# Fitting an antibody to a greasy, arginine-rich site on TusA

The site on tRNA 2-thiouridine synthesizing protein A (TusA) poses a mixed chemical problem. A loop and a helix expose leucines and a proline among arginines and a lysine, so a binder must cover nonpolar surface while accommodating the positive charges around it.

Target sequence: MDETSVTEVDVRGLRCPLPALRTLKALRRAPAGGVLNVLADDPLARIDVPNAAREAGAELLAIRPEGAGLSFLIRSAGPNSDPRA

Starting antibody Fv: VH: EVQLVESGGGLVQPGGSLRLSCAASGFDIDDNYIHWVRQAPGKGLEWVGAIVSLISFTNYADSVKGRFTISADTSKNTAYLQMNSLRAEDTAVYYCARVDEDSKYGDLEYWGQGTLVTVSS VL: DIQMTQSPSSLSASVGDRVTITCRASQVIDNYLAWYQQKPGKAPKLLIYAASTLQSGVPSRFSGSGSGTDFTLTISSLQPEDFATYYCQQLYTSPSTFGQGTKVEIK

Numbering is sequential along each chain, with VH and VL marking the antibody's residues. Every structure and outcome here comes from a prediction model, with no assay behind it.

At the start, VH Y33 and the CDR-H2 loop cover the target's nonpolar patch, from P17 to L24. CDR-H3 reaches target L14, R22 and K25, while VL Y32 and Y92 meet target R15. Each variant is compared with the template, the best design so far.

## VH V52→W + VL Y32→D + VL Y92→D

VH V52 rests against target P17 and L21. Both VL tyrosines lie against target R15, with hydrogen bonds to target G13 and R15. The modelled interaction gets far weaker, and no reliable pose emerges. Tryptophan may crowd the patch, and short aspartates may poorly replace the rings.

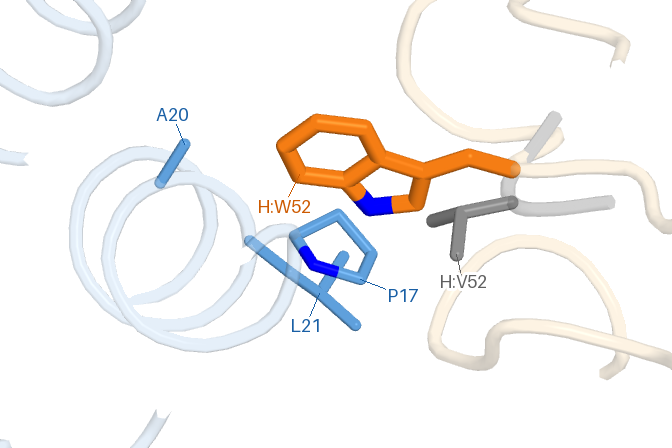
VH V52→W near target P17, A20 and L21, with the old side chain gray, the new one orange and target residues blue. In every panel, a dashed line is a polar contact in that particular model; the text counts only contacts that most of the models share.

## VH N32→S + S56→R + E101→D

VH N32 grazes target L21, and VH S56 has no lasting contact. VH E101 makes a backbone hydrogen bond with target R22 and a salt bridge with target K25. Computed binding goes up, and this variant becomes the template.

VH R56 now forms a salt bridge with target E55, despite the like charge of target R84 nearby. VH D101 keeps the R22 bond but loses its bridge, VH S32 makes no steady contact, and VH I55 gains target L21. The new charge pair plausibly helps, though no swap is tested alone.

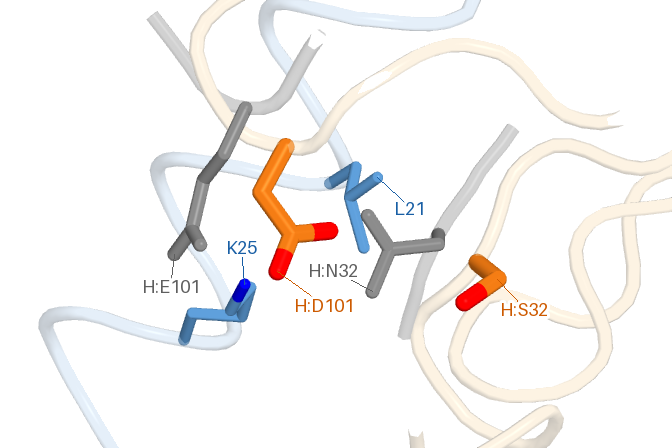
VH E101→D and N32→S with target L21 and K25.

## VH L54→G + D101→R + K104→N

VH L54 covers target L21, L24 and R28, VH D101 bonds to target R22, and VH K104 leans on target L14. By the model, this variant is far less likely to bind, and its placement is uncertain. Glycine removes nonpolar bulk, while arginine may be repelled by the basic helix.

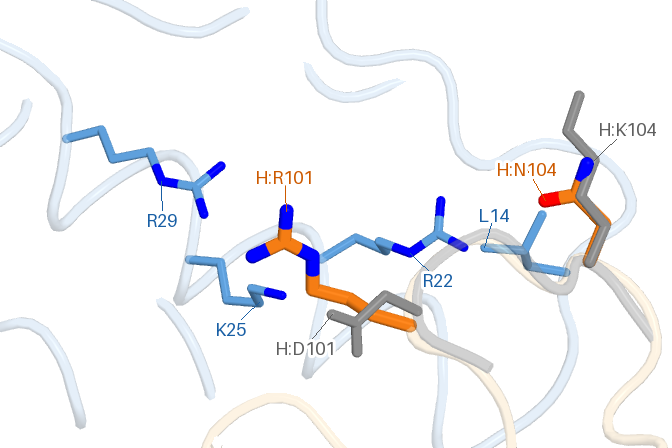
VH K104→N and D101→R, laid onto the template's pose, with target L14, R22, K25 and R29.

## VH V52→L + L54→I + S103→Q

VH V52 and L54 flank target L21, and VH S103 has a backbone hydrogen bond with target R22. The combination is computed to be highly unfavorable and yields no trustworthy pose. Both CDR-H2 swaps stay hydrophobic, so shape may matter there, or glutamine may be too long for its place.

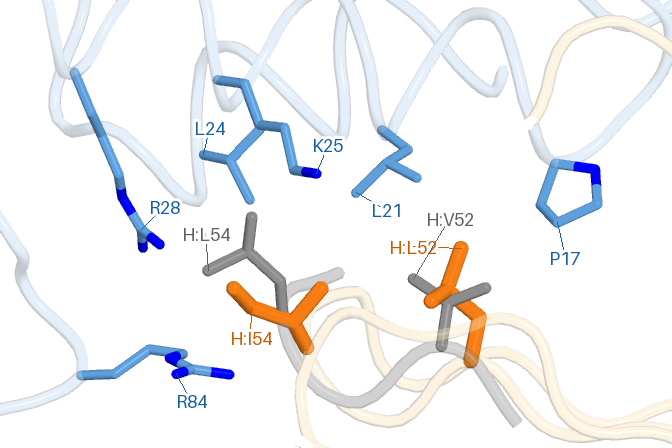
VH L54→I and V52→L with target P17, L21, L24 and neighboring residues.

## VH D31→L + VH S103→V + VL T93→S

In the template, VH D31 forms a salt bridge with target K25, VH S103 bonds to target R22, and VL T93 brushes target R15. Computed binding drops sharply.

VH L31 still touches K25 but cannot pair with its charge, VH V103 only skims R22, and VL S93 loses contact. VH I55 also leaves target L21. VH D101 picks up a bridge to K25, apparently too little to compensate.

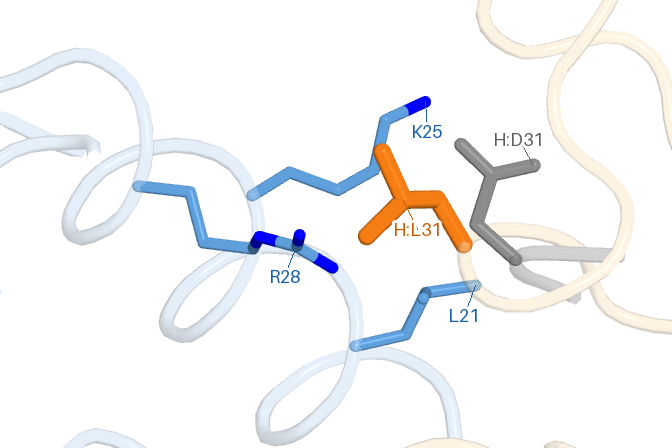
VH D31→L beside target L21, K25 and R28.

## VH D30→E + S53→K + D107→E

VH D30 just reaches target R28, while VH S53 and D107 have no steady partner. The modelled interaction gets stronger, and all three swaps enter the template. VH E30 still only grazes R28, and the other two remain out of steady contact, so the contacts do not explain the gain.

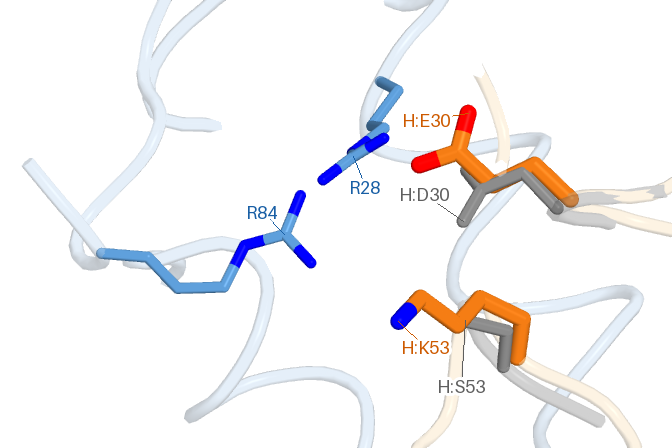
VH D30→E and S53→K with target R28 and R84.

## VH E30→L + D31→N + Y33→V

VH E30 brushes target R28, VH D31 pairs with target K25, and VH Y33 covers target P17 and L18. The variant is far inferior by the score.

VH L30 makes no lasting contact, VH N31 touches K25 without a salt bridge, and VH V33 scarcely reaches target L18 and L21. Both charge pairing and nonpolar cover diminish, and either could be costly.

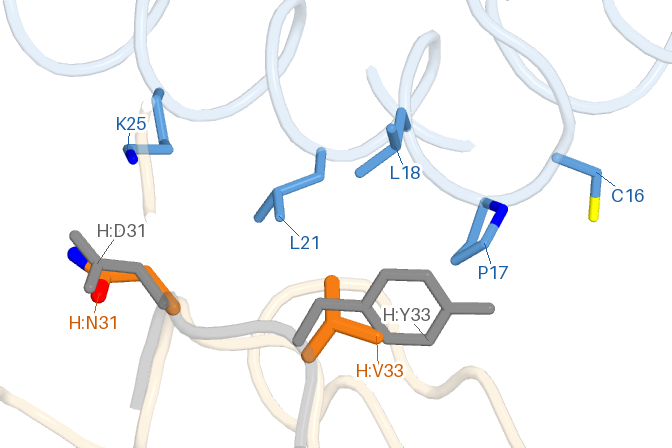
VH D31→N and Y33→V near target P17, L18, L21 and K25.

## VH D101→Y + D102→E + K104→E

VH D101 bonds to target R22, VH D102 skims it, and VH K104 lies on target L14. The modelled interaction weakens greatly, leaving no dependable pose. The loop becomes more negative overall, which suggests that opposing the target's charge is not enough.

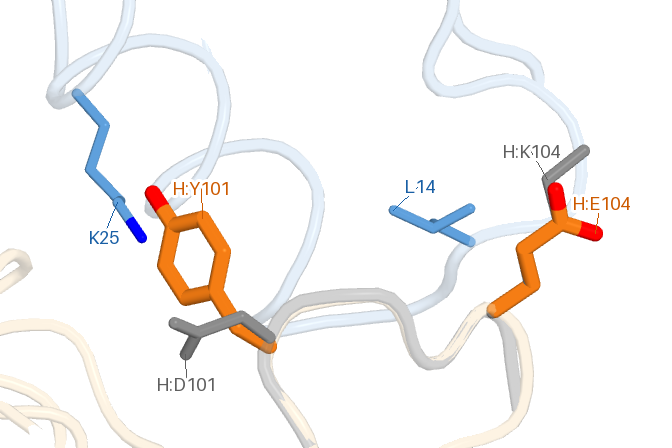
VH K104→E and D101→Y, laid onto the template's pose, with target L14 and K25.

## VH Y33→N + F57→Y + K104→R

The rings of VH Y33 and F57 meet target P17, Y33 also covers target L18, and VH K104 touches target L14. Computed binding falls steeply.

VH Y57 adds contact with target C16. VH R104 keeps L14 and bonds to the backbone of target R12, but approaches the like charge of target R22. VH N33 hardly touches its partners, and VH L54 loses target L21. Thinner cover of the patch may outweigh the additions.

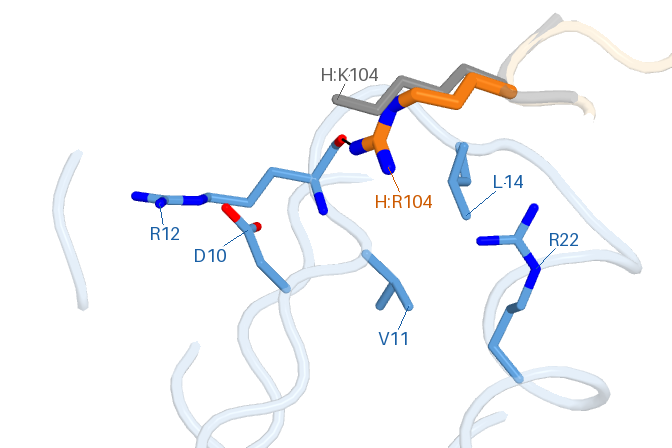
VH K104→R among target R12, L14, R22 and neighboring residues.

## VH Y33→P + K104→Y + G106→R

VH Y33 lies over target P17 and L18, VH K104 meets target L14, and VH G106 grazes L18. The model finds this variant much less likely to bind.

VH Y104 retains L14, and VH R106 rests on L18 and bonds to the backbone of target C16. VH P33 contacts target L21 instead of the tyrosine's partners. The new contacts probably cannot replace the ring, and proline may also disturb the backbone.

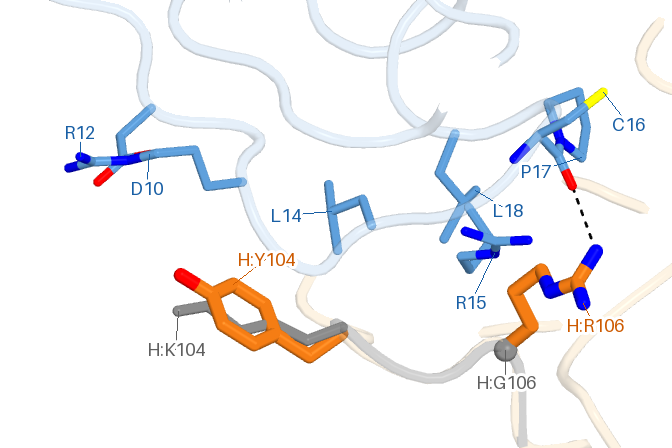
VH K104→Y and G106→R near target L14, C16 and L18.

## VH D31→N + VH D101→E + VL Y32→E

VH D31 pairs with target K25, and VH D101 bonds to target R22. VL Y32 lies along target R15 and bonds to the backbone of target G13. These swaps are computed to be very unfavorable.

VH E101 gains salt bridges with target K25 and R29, and VL E32 gains one with R15. VH N31 trades its bridge for a backbone hydrogen bond. However, the G13 bond disappears, as does the bond from VL Y92 to R15. The tyrosines' grip on this loop may be worth more than extra exposed charge pairs.

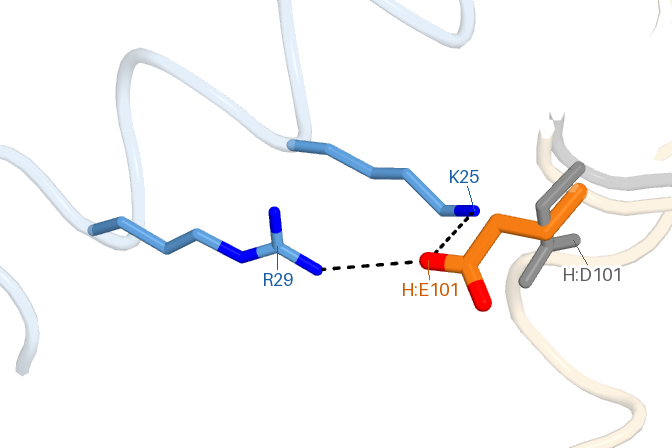
VH D101→E with target K25 and R29.

## VH Y33→E + D102→E + K104→S

VH Y33 covers target P17 and L18, VH D102 brushes target R22, and VH K104 rests on target L14. The modelled interaction is much weaker.

VH E33 keeps only P17, VH E102 remains marginal, and VH S104 merely skims L14 and its surroundings. Uncovering both leucines and placing an acid against the patch are plausible costs.

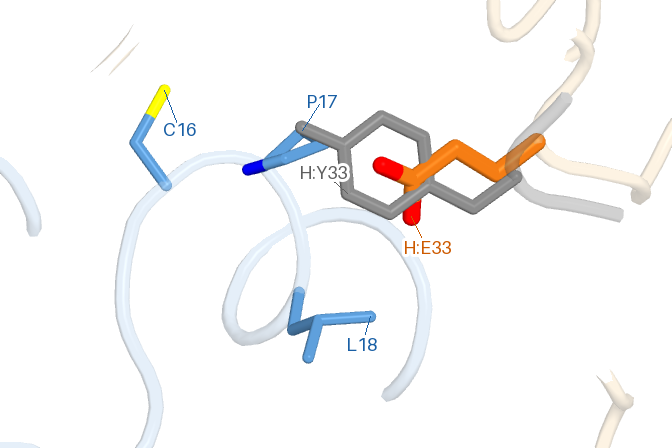
VH Y33→E beside target C16, P17 and L18.

## VH V52→T + VH F57→V + VL Y92→Q

VH V52 and F57 both contact target P17, and VL Y92 lies against target R15 with a backbone hydrogen bond. Computed binding goes far down, and the model cannot place the antibody with confidence. Losing two rings and making VH 52 polar likely erodes the packing.

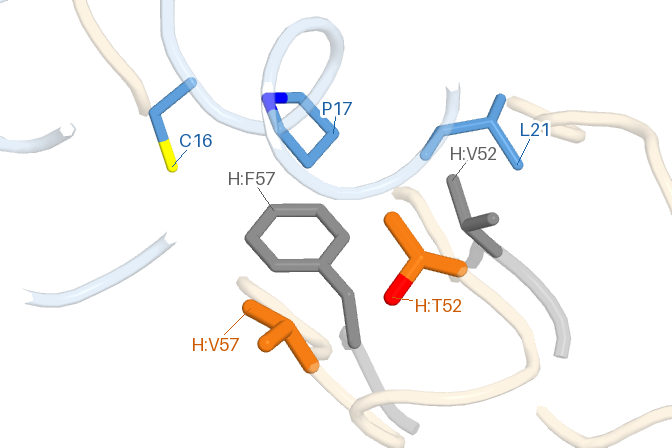
VH F57→V and V52→T with target C16, P17 and L21.

## VH E30→R + VH Y33→F + VL Y92→W

VH E30 lies at the edge of target R28, VH Y33 covers target P17 and L18, and VL Y92 holds target R15. By the score the variant is inferior, though less severely than the earlier losses.

VH F33 and VL W92 preserve the tyrosines' contacts, which may limit the damage. VH R30 brings a positive charge close to R28, a possible source of repulsion.

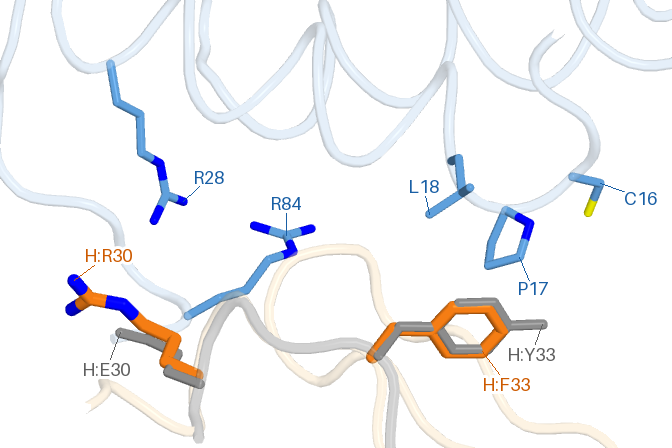
VH Y33→F and E30→R with target P17, L18, R28 and R84.

## VH Y33→L + R56→S + S103→N

VH Y33 sits on target P17 and L18, VH R56 pairs with target E55, and VH S103 bonds to target R22. The change is computed to be strongly unfavorable.

VH L33 keeps both partners, but VH S56 loses E55, VH N103 only brushes R22, and VH L54 slips off target L21. The result fits a useful role for R56, without isolating it.

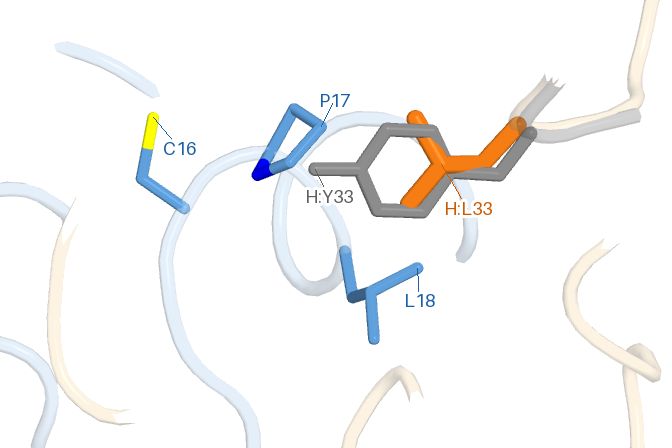
VH Y33→L next to target C16, P17 and L18.

## VH Y33→K + VH R56→K + VL Y92→P

VH Y33 contacts target P17 and L18, VH R56 bridges to target E55, and VL Y92 bonds to target R15. Binding becomes far less likely by the model, which finds no convincing pose. VH K56 preserves the charge, so the lysine facing the nonpolar patch and the proline in CDR-L3 seem likelier causes.

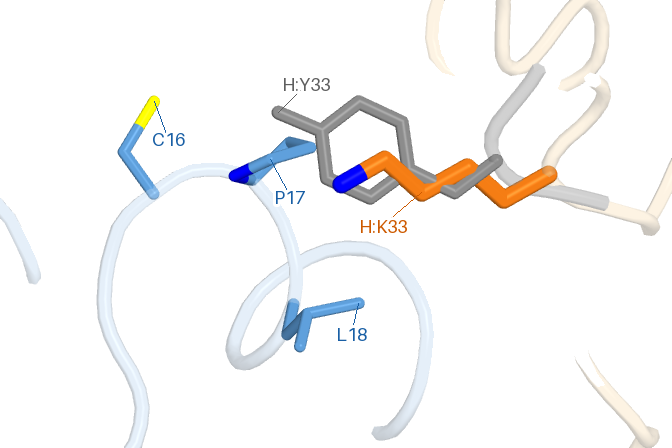
VH Y33→K with target C16, P17 and L18.

## VH D31→E + L54→P + D101→S

VH D31 pairs with target K25, VH L54 spans target L21 and L24, and VH D101 bonds to target R22. The modelled interaction gets markedly weaker.

VH E31 shifts its salt bridge to target R29, VH S101 keeps the R22 bond, and VH D102 adds another. VH P54 retains only L24, and VH I55 also loses L21. Exposing that leucine may be the main cost.

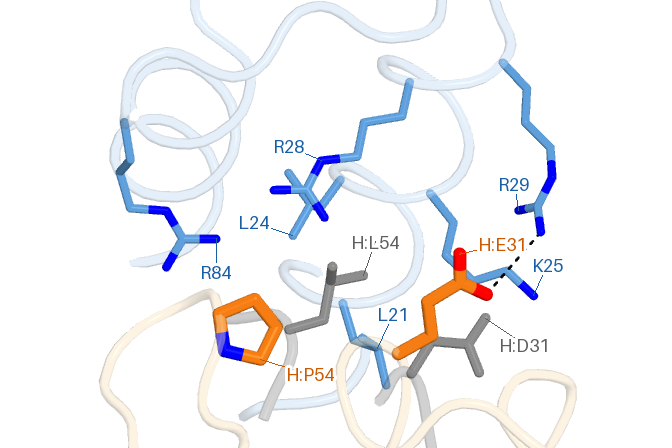
VH L54→P and D31→E near target L21, L24, K25 and R29.

## VH D31→N + Y33→K + L54→I

VH D31 bridges to target K25, while VH Y33 and L54 together cover target P17, L18, L21 and L24. Computed binding falls heavily, with no reliable pose. Each swap has appeared in an earlier losing variant, and together they probably disturb both the patch and its charged rim.

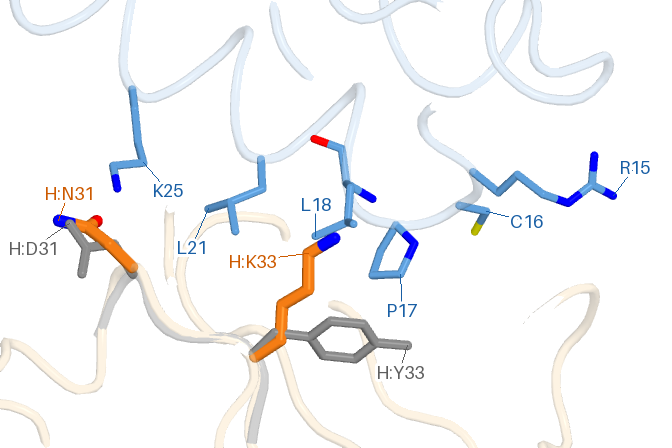
VH Y33→K and D31→N, laid onto the template's pose, with target P17, L18, L21 and K25.

## The final design and what the site asks for

The best design carries VH N32→S + S56→R + E101→D and VH D30→E + S53→K + D107→E, with VL unchanged. It is far superior to the start by the score, and its interface is predicted with confidence.

Final sequence: VH: EVQLVESGGGLVQPGGSLRLSCAASGFDIEDSYIHWVRQAPGKGLEWVGAIVKLIRFTNYADSVKGRFTISADTSKNTAYLQMNSLRAEDTAVYYCARVDDDSKYGELEYWGQGTLVTVSS VL: DIQMTQSPSSLSASVGDRVTITCRASQVIDNYLAWYQQKPGKAPKLLIYAASTLQSGVPSRFSGSGSGTDFTLTISSLQPEDFATYYCQQLYTSPSTFGQGTKVEIK

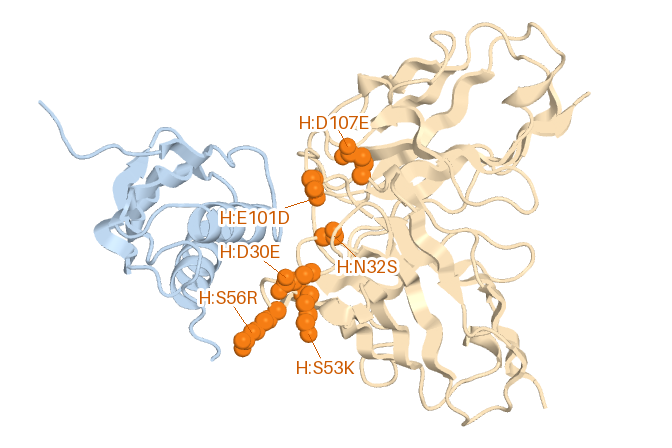
The final complex, with the target pale blue, the antibody pale orange and the changed side chains as orange spheres.

Because swaps always come in groups, preferences at single positions remain inferences. The predictions favor close nonpolar cover of the target patch from P17 to L24, with an aromatic ring at VH Y33 and F57 and aliphatic side chains at VH V52, L54 and I55. They also favor tyrosines at VL 32 and 92 along the target's G13 to R15 loop, and the long side chain of VH K104 against target L14.

Around the rim, the model favors well-placed charges: VH D31 facing target K25 and VH R56 facing target E55. The compact VH D101 and S103 support backbone hydrogen bonds with target R22.

The predictions argue against shrinking or charging the residues over the patch, putting proline at contact positions, and bringing a positive charge to VH 30 beside target R28. Above all, they disfavor giving up existing packing and backbone bonds in exchange for extra salt bridges.